# Mutating a nanobody against an Aquimarina GLPGLI family protein

Target, a GLPGLI family protein from Aquimarina: MKHYKILLLLCLSFLSTSFNSSHPIKLTSSLIEHNAKTNTFVMECRLFIDDFTFSINDTFTKNINLSNLSKTDIKGIESYFARYYKVSINDEYFPFKYKSSEVMEKQNVISIKFYRDIPKIEEGDQICIENTLFFEEFGFLQSNRITLRLPPFIEENYFDITSFDEPISLNL

Starting nanobody, numbered sequentially along its chain: QVQLVESGGGLVQPGRSLRLSCAASGYNVSKRATAWYRQAPGKQRELVASIIRDGYTEYADSVKGRFTISRDNGKNTVYLQMNSLKPEDTAVYYCNVFPHNYWGQGTQVTVSS

Here is the predicted structure of the unmutated complex.
Amino acid sequence: MKHYKILLLLCLSFLSTSFNSSHPIKLTSSLIEHNAKTNTFVMECRLFIDDFTFSINDTFTKNINLSNLSKTDIKGIESYFARYYKVSINDEYFPFKYKSSEVMEKQNVISIKFYRDIPKIEEGDQICIENTLFFEEFGFLQSNRITLRLPPFIEENYFDITSFDEPISLNL
Amino acid sequence: QVQLVESGGGLVQPGRSLRLSCAASGYNVSKRATAWYRQAPGKQRELVASIIRDGYTEYADSVKGRFTISRDNGKNTVYLQMNSLKPEDTAVYYCNVFPHNYWGQGTQVTVSS
């Protein structure tokens, strides 16, 4: 009786100590895909609402309402992504254009869809992707996951980019 | 322009404490992640502690429980409280803000009897 009570107290103390060391998740996810039927690049990026709202309102927007975007807010979003999500083909950067967004309030997530008309991609093209979303705010804790689909050259590649990583550089 | 000035280093005996300061200008310490690094002679620069916008902190295993990173938003300053100092804590200490493309002079900490 006394021995397992002492052991139980030690286990509870250990569990309490371990419980105090959790960290919040700092993550974005995005998909870049070339659509061969429309000859367009599409990009969908998913971000936590509070993280994105705080970050974009610093410089690019003023009191953005993600559920009711103004034309000025949309231009702010495009400028924000042009700075923190750079994509180039053969060293020529192209900014994505806003297409639509969806607020998923239960998950505390916004999904933003972008597009850009690029008539084709060819063997030998160099693609560079520099995603630095939230590196200024969250440093090493930030992870930016990217799914890349560029058929017929790349069916599907996954990348997990942190502030220690170089930009993605690929030859098709 | 972003500027970071480290201070508060010195020579101390093992078991003593020091508080380092990182005075920032050109950005708000409340909005961006700031970290302390150290570099001992002949070693690579290593992360010591970080504090992010939301106030969460991270520490190298070698300093957990002894060092505390904090900030004062009113003074735009980040601190490193270093307790129970050991000879292996001897290094030049640097603060930096993400993304890390600038390194200043740092502040020397020497722990020796």

All structures and binding outcomes here were predicted from modeled complexes, not measured.

Step 1. The starting binder received K31R in CDR1 and R53H, Y56I and E58L in CDR2. K31 had touched target F54 and formed a salt bridge with target D58, while R53 had paired with target D51 and lain against F54, E137 and F138. Y56 had rested on target P24, and E58 had only grazed target H23. The variant ranked higher and became the template, the design on which further mutations were made. R31 kept the salt bridge and added a hydrogen bond to the target F54 backbone, whereas H53 kept the packing but gave up its charge pair. I56 reached target L141, and L58 met target F140. Better coverage of these hydrophobic side chains plausibly helped, though this step could not apportion the credit.

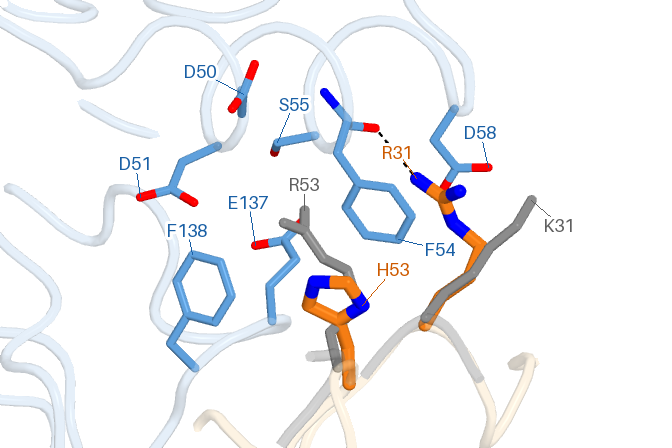
R53H and K31R near target D51, F54, D58 and F138, with old side chains gray, new ones orange and target residues blue. In every panel, a dashed line is a polar contact in that particular model; the text counts only contacts that most of the models share.

Step 2. L58H replaced the CDR2 leucine lying against target F140. The result was inferior by the score, and the template stayed. H58 still touched F140, but that target ring traded its contact with binder I52 for one with L47. The more polar histidine was probably a poorer partner for phenylalanine.

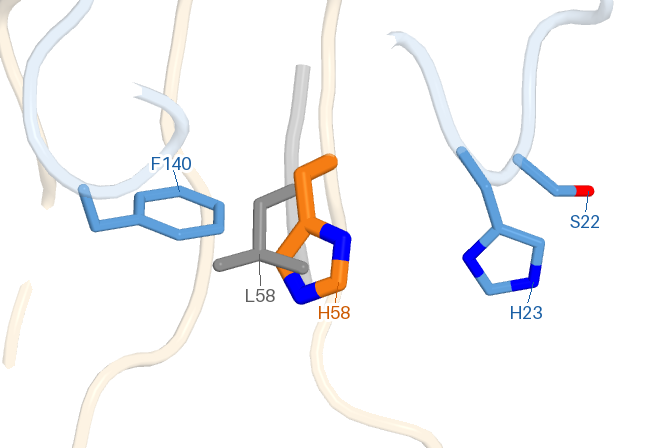
L58H beside target S22, H23 and F140.

Step 3. R32Y, T57L, F98Y and H100K spanned all three binder loops. R32 had leaned on target E136, T57 had brushed target F140, F98 had contacted target G139, S163 and F164, and H100 had no steady partner. By the model, this variant was far less likely to bind, and it was dropped. It could not be placed reliably on the target, so no contacts pointed to the mutation responsible.

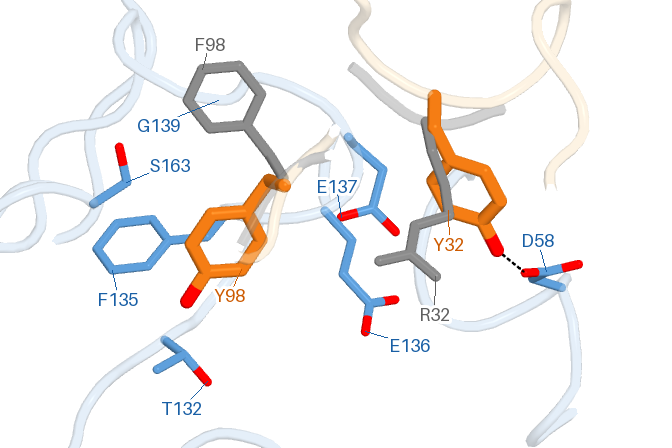
F98Y and R32Y with target D58, E136, G139 and S163.

Step 4. R32G in CDR1 was combined with S50D, I52D and L58Y in CDR2. R32 had touched target E136, and the other three had gathered around target F140, with I52 also reaching F138 and L141. The combination ranked far lower than the template. No dependable binding geometry emerged. Carboxylates are costly to strip of water, so placing two against a hydrophobic patch was a likely cause, although the other mutations may have contributed.

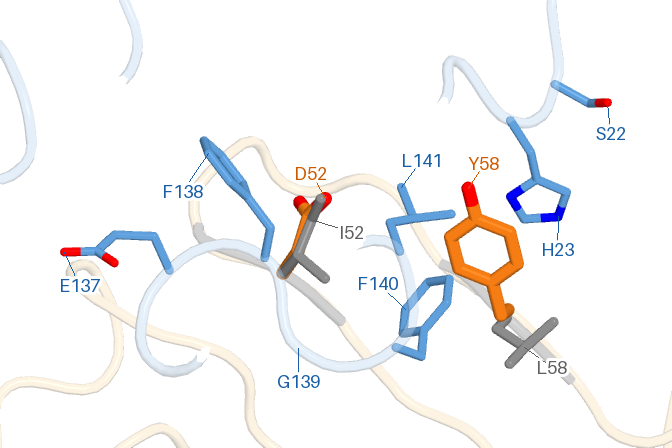
I52D and L58Y, overlaid on the template's pose, near target F138, F140 and L141.

Step 5. H100V changed a CDR3 histidine that had no consistent contact with the target. The variant ranked about level with the template, which was retained. V100 found no steady partner either, and despite some changes in packing elsewhere, the position appeared to matter little in this pose.

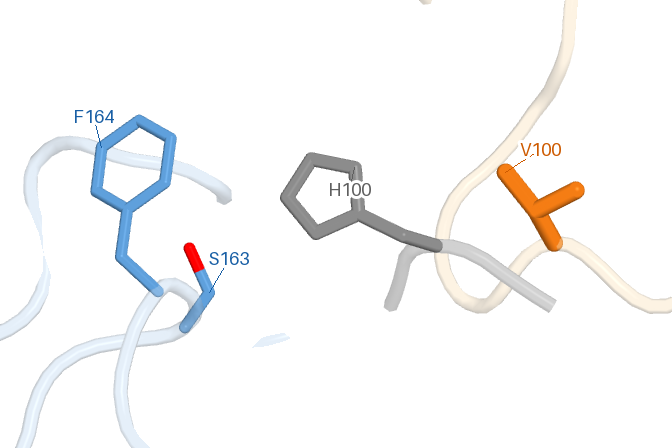
H100V near target S163 and F164.

Step 6. I52F put an aromatic ring in place of the CDR2 isoleucine nestled among target F138, F140 and L141. This mutation was far inferior by the score and was discarded. The model gave no trustworthy arrangement of the complex. Since both side chains are hydrophobic, size or shape was the probable problem: the rigid ring may not have fitted the space.

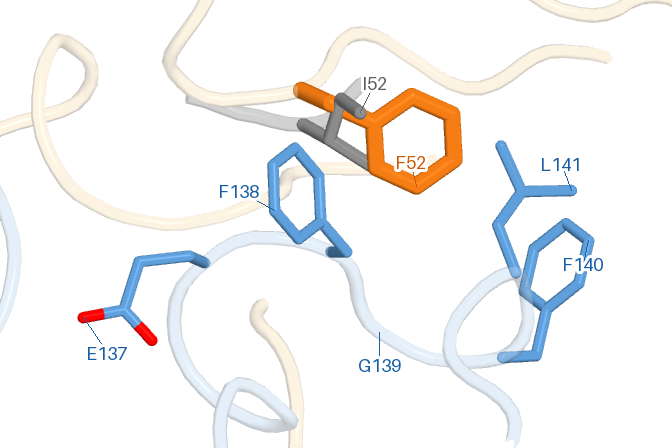
I52F among target F138, F140 and L141.

Step 7. A33L, S50A, F98M and H100D were made together. In CDR1, A33 had formed a backbone hydrogen bond with target E136. S50 had touched target F140, F98 had lain on target G139, S163 and F164, and H100 had lacked a regular partner. The variant ranked lower and was not kept. In a shifted pose, L33 added a backbone bond to target E137 and packed along F138 through L141, while A50 stayed on target F140. However, M98 lost target S163, binder H53 lost target E137, and D100 remained unengaged. Any benefit at position 33 may have been outweighed by the accompanying mutations.

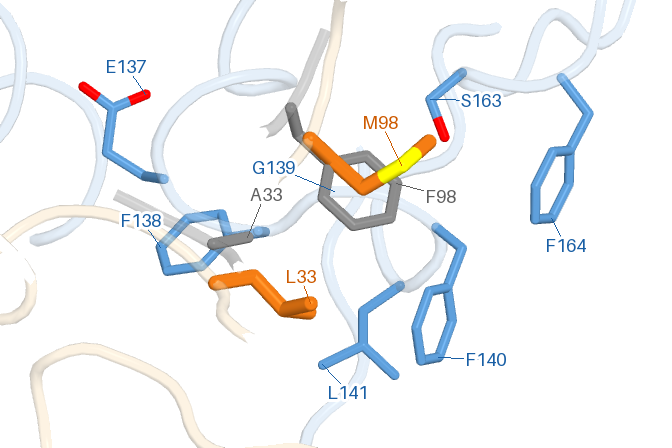
A33L and F98M with target E137 through L141, S163 and F164.

Step 8. S50R exchanged the small CDR2 serine next to target F140 for a long, charged residue. The model judged the variant much less likely to bind, and serine stayed. With no credible pose to inspect, the reason was uncertain, but arginine may have crowded the target ring and brought a charge into nonpolar surroundings.

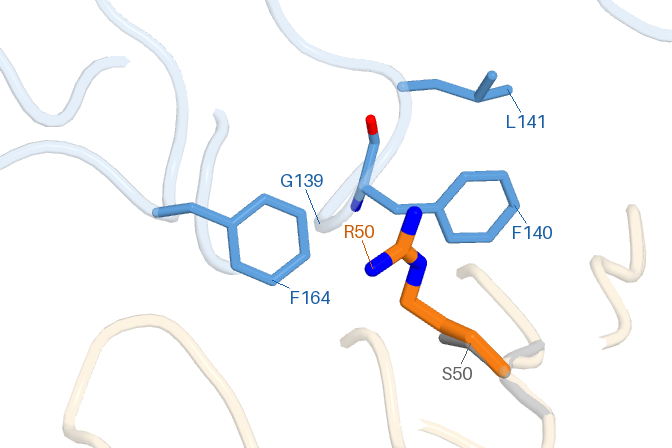
S50R, overlaid on the template's pose, near target G139, F140, L141 and F164.

Step 9. The binder took A33S, L58Y, F98Y and P99A. A33 had bonded to the backbone of target E136, which P99 also touched. L58 had met target F140, and F98 had met target G139, S163 and F164. By the score, this set was far inferior to the template. Most of those contacts survived, but Y98 retained only target S163. Its added hydroxyl may have disturbed CDR3 packing, although the contacts explained only part of so large a drop and no mutation was isolated.

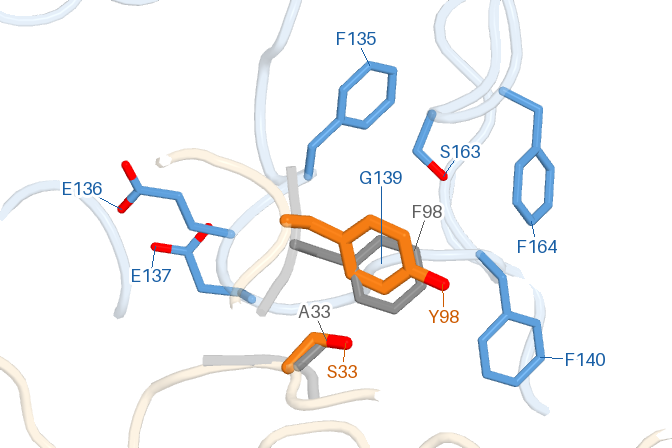
F98Y and A33S beside target E136, G139, S163 and F164.

Step 10. R31L altered the CDR1 arginine that paired with target D58 and hydrogen-bonded to the target F54 backbone. It ranked far lower, leaving the template unchanged. The complex could no longer be modeled with confidence. Leucine offers neither a charge nor a side-chain hydrogen bond donor, which suggested that these polar interactions helped anchor the loop.

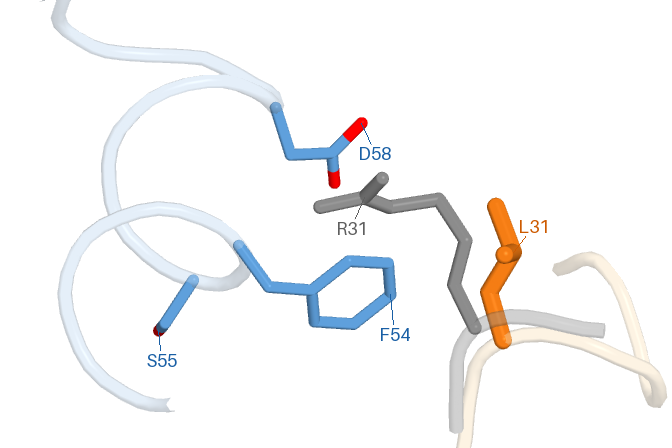
R31L facing target F54, S55 and D58.

Step 11. R32Y was tried alone, at the CDR1 position resting on target E136. The variant was less likely to bind, by the model, and was set aside. Y32 kept that contact and gained a hydrogen bond to target D58, but binder H53 lost its packing and backbone bond with target E137. Removing a positive charge near several acidic target residues may have cost more than the new bond returned.

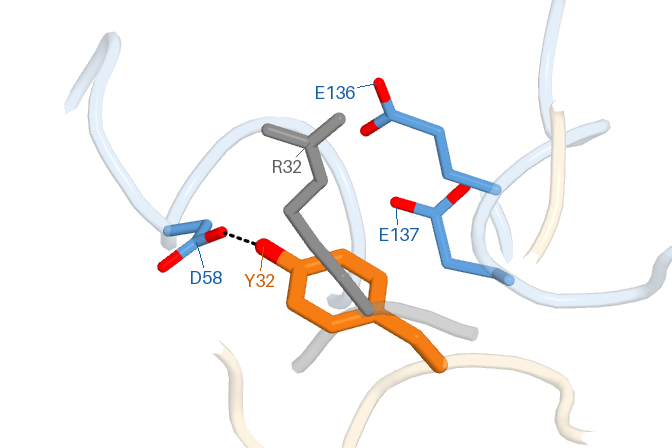
R32Y with target D58, E136 and E137.

Step 12. R31T and R32S in CDR1 accompanied I52V and L58R in CDR2. The arginines had engaged target F54, D58 and E136, while I52 and L58 had together covered target F138, F140 and L141. The design ranked far below the template. Its placement was too uncertain to read contacts from. Loss of the position 31 salt bridge and poorer hydrophobic coverage were both plausible causes.

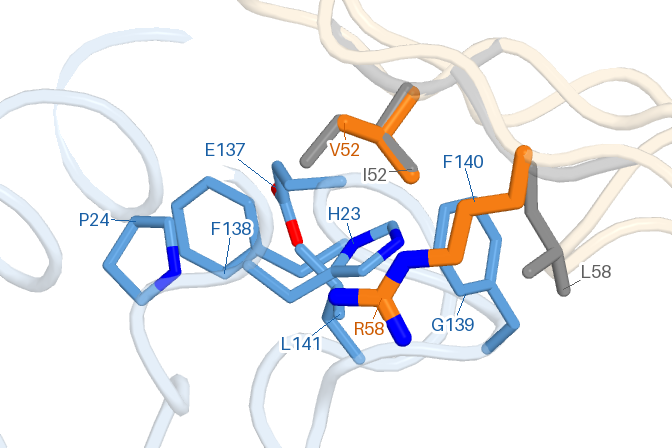
L58R and I52V, overlaid on the template's pose, near target H23, F138, F140 and L141.

Step 13. R31L was joined by I56L, F98I and P99L. R31 had held target F54 and D58, and I56 had touched target P24 and L141. In CDR3, F98 had contacted target G139, S163 and F164, and P99 target E136. The variant proved far inferior by the score and was not carried forward. No convincing complex was predicted. R31L had done similar damage alone, so little could be learned about the other three mutations.

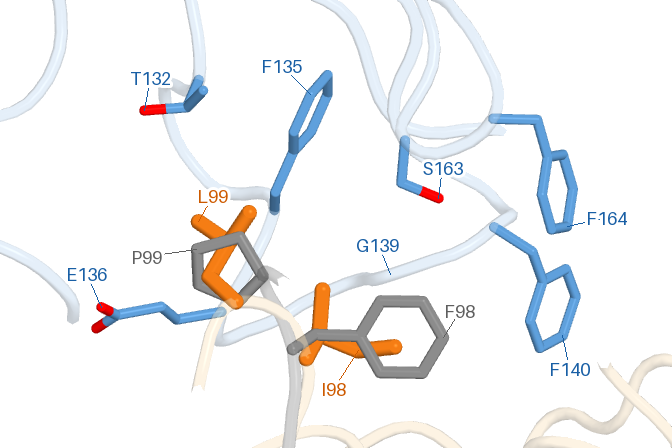
F98I and P99L near target E136, G139, S163 and F164.

Step 14. This step brought R31K, H53Y, L58S and F98G. R31 had bonded to target F54 and D58, H53 had lain against target F54, E137 and F138, L58 against target F140, and F98 against target G139, S163 and F164. Binding was far less likely, by the model, and the template stood. There was no reliable pose, but shrinking L58 and F98 presumably removed useful hydrophobic surface from two loops at once.

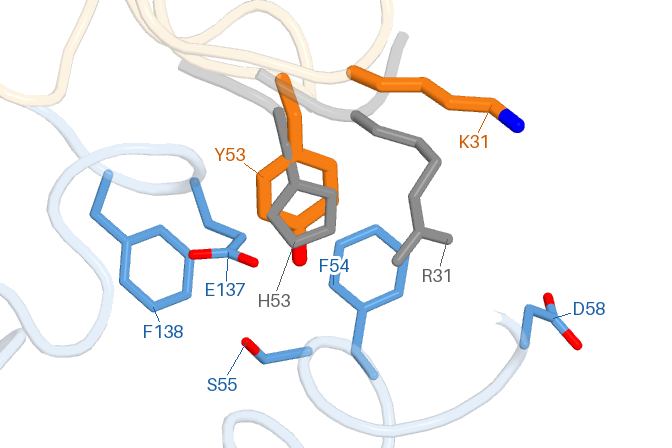
H53Y and R31K beside target F54, D58, E137 and F138.

Step 15. A33F enlarged the CDR1 alanine whose backbone bonded to target E136. The variant was superior by the score and became the new template. The pose shifted, and F33 made backbone bonds with both target E136 and E137 while packing against F138, G139 and F140. Binder H53 let go of target E137, and framework L47 replaced I52 against target F140. In CDR3, F98 now lay on target T132, F135, E136 and S163, and H100 hydrogen-bonded to target S163 and touched F164. The ring probably filled space that alanine had left empty, reseating the neighboring loops as it did so.

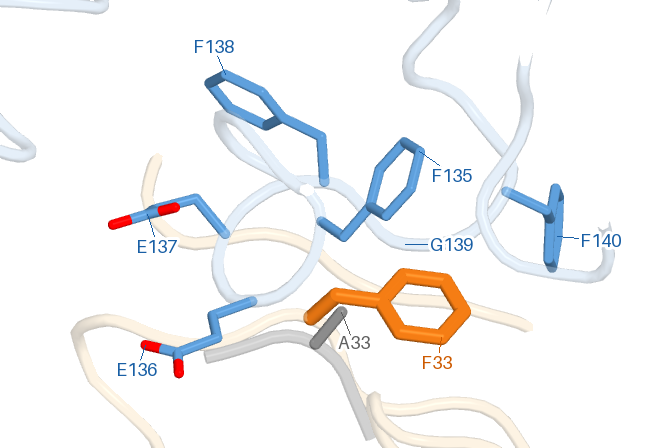
A33F alongside target F135 through F140.

Step 16. F33V, H53Y, F98G and H100R were applied to the new template. F33 had run along target E136 through F140, and H53 had touched target F54 and F138. F98 had contacted target T132, F135, E136 and S163, and H100 target S163 and F164. The variant ranked far lower and was dropped. The model could not settle on a placement. Losing the rings at 33 and 98 was a reasonable suspect, though inseparable here from the other mutations.

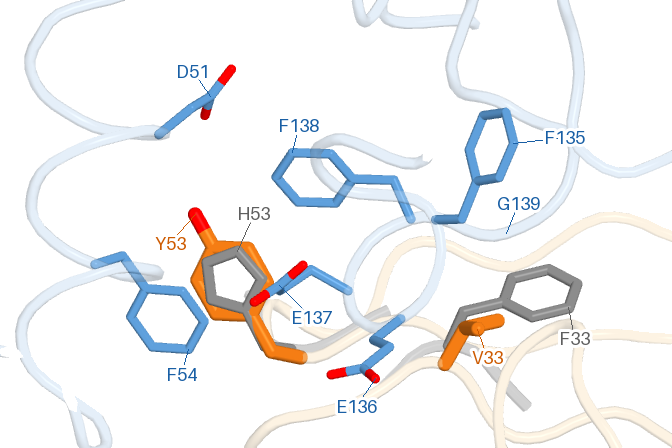
F33V and H53Y with target F54 and F135 through G139.

Step 17. H100R alone replaced the CDR3 histidine that hydrogen-bonded to target S163 and touched F164. By the score it was far inferior, so histidine remained. R100 lost target S163 but bonded to the F164 backbone and formed a salt bridge with target E166, and binder R32 gained one with target D58. Meanwhile, binder I52 lost target L141 and I56 lost target P24. The longer side chain may have eased CDR2 away from its hydrophobic partners, a loss that the new charge pairs apparently did not repay.

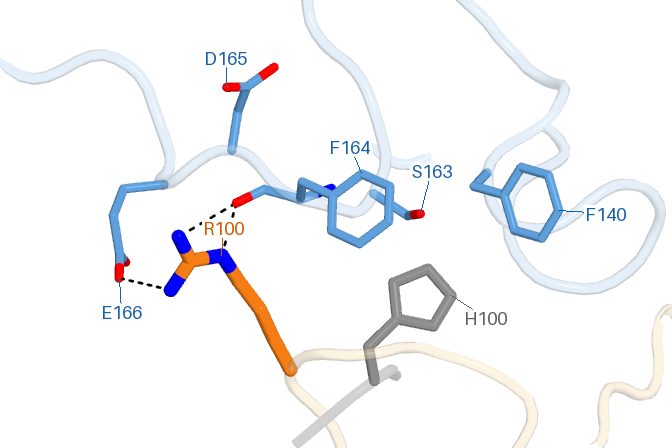
H100R near target S163, F164 and E166.

Step 18. R31K restored the original lysine where arginine had paired with target D58 and bonded to the target F54 backbone. The reversion ranked lower, and arginine was kept. K31 preserved the salt bridge and still touched target F54, but lost the backbone hydrogen bond and the packing against target D58. This suggested that arginine's broad guanidinium group contributed more than its charge.

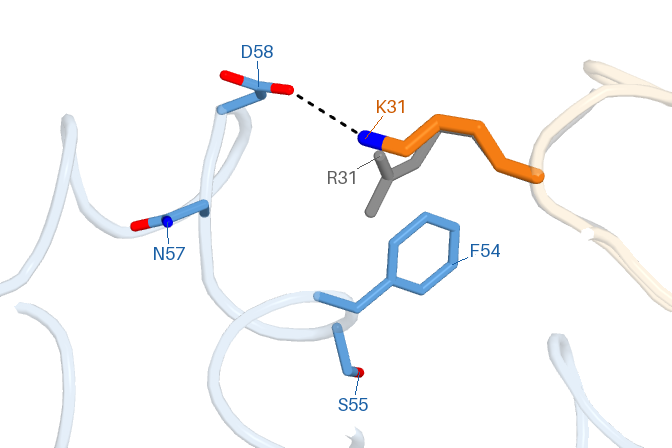
R31K facing target F54, S55, N57 and D58.

The best design overall was the template from step 15, carrying K31R, A33F, R53H, Y56I and E58L. It ranked far higher than the starting nanobody, and its interface was predicted with moderate confidence.

Final sequence: QVQLVESGGGLVQPGRSLRLSCAASGYNVSRRFTAWYRQAPGKQRELVASIIHDGITLYADSVKGRFTISRDNGKNTVYLQMNSLKPEDTAVYYCNVFPHNYWGQGTQVTVSS

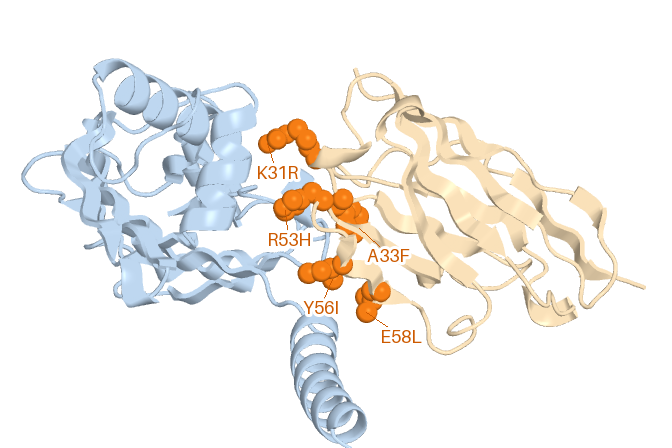
The whole final complex, with the target pale blue, the binder pale orange and side chains that differ from the start as orange spheres.

Against this target, the predictions favored a polar anchor beside a closely fitted hydrophobic surface. The anchor was arginine at binder position 31, engaging target D58 and the F54 backbone, with arginine also preferred over tyrosine at 32. The target stretch from F138 to L141 was best covered by binder F33, a small residue at 50, isoleucine at 52 and leucine at 58. Binder H53, I56 and F98 extended the packing, though none was tested alone, and histidine suited position 100 once it reached target S163.

The predictions disfavored removing the charge at binder position 31, putting a ring at 52, making 58 more polar, and placing arginine at 50 or, in the final pose, at 100. Every combination that replaced binder F98 also ranked lower. New hydrogen bonds or salt bridges were not enough in themselves, and the favored designs paired them with added hydrophobic packing.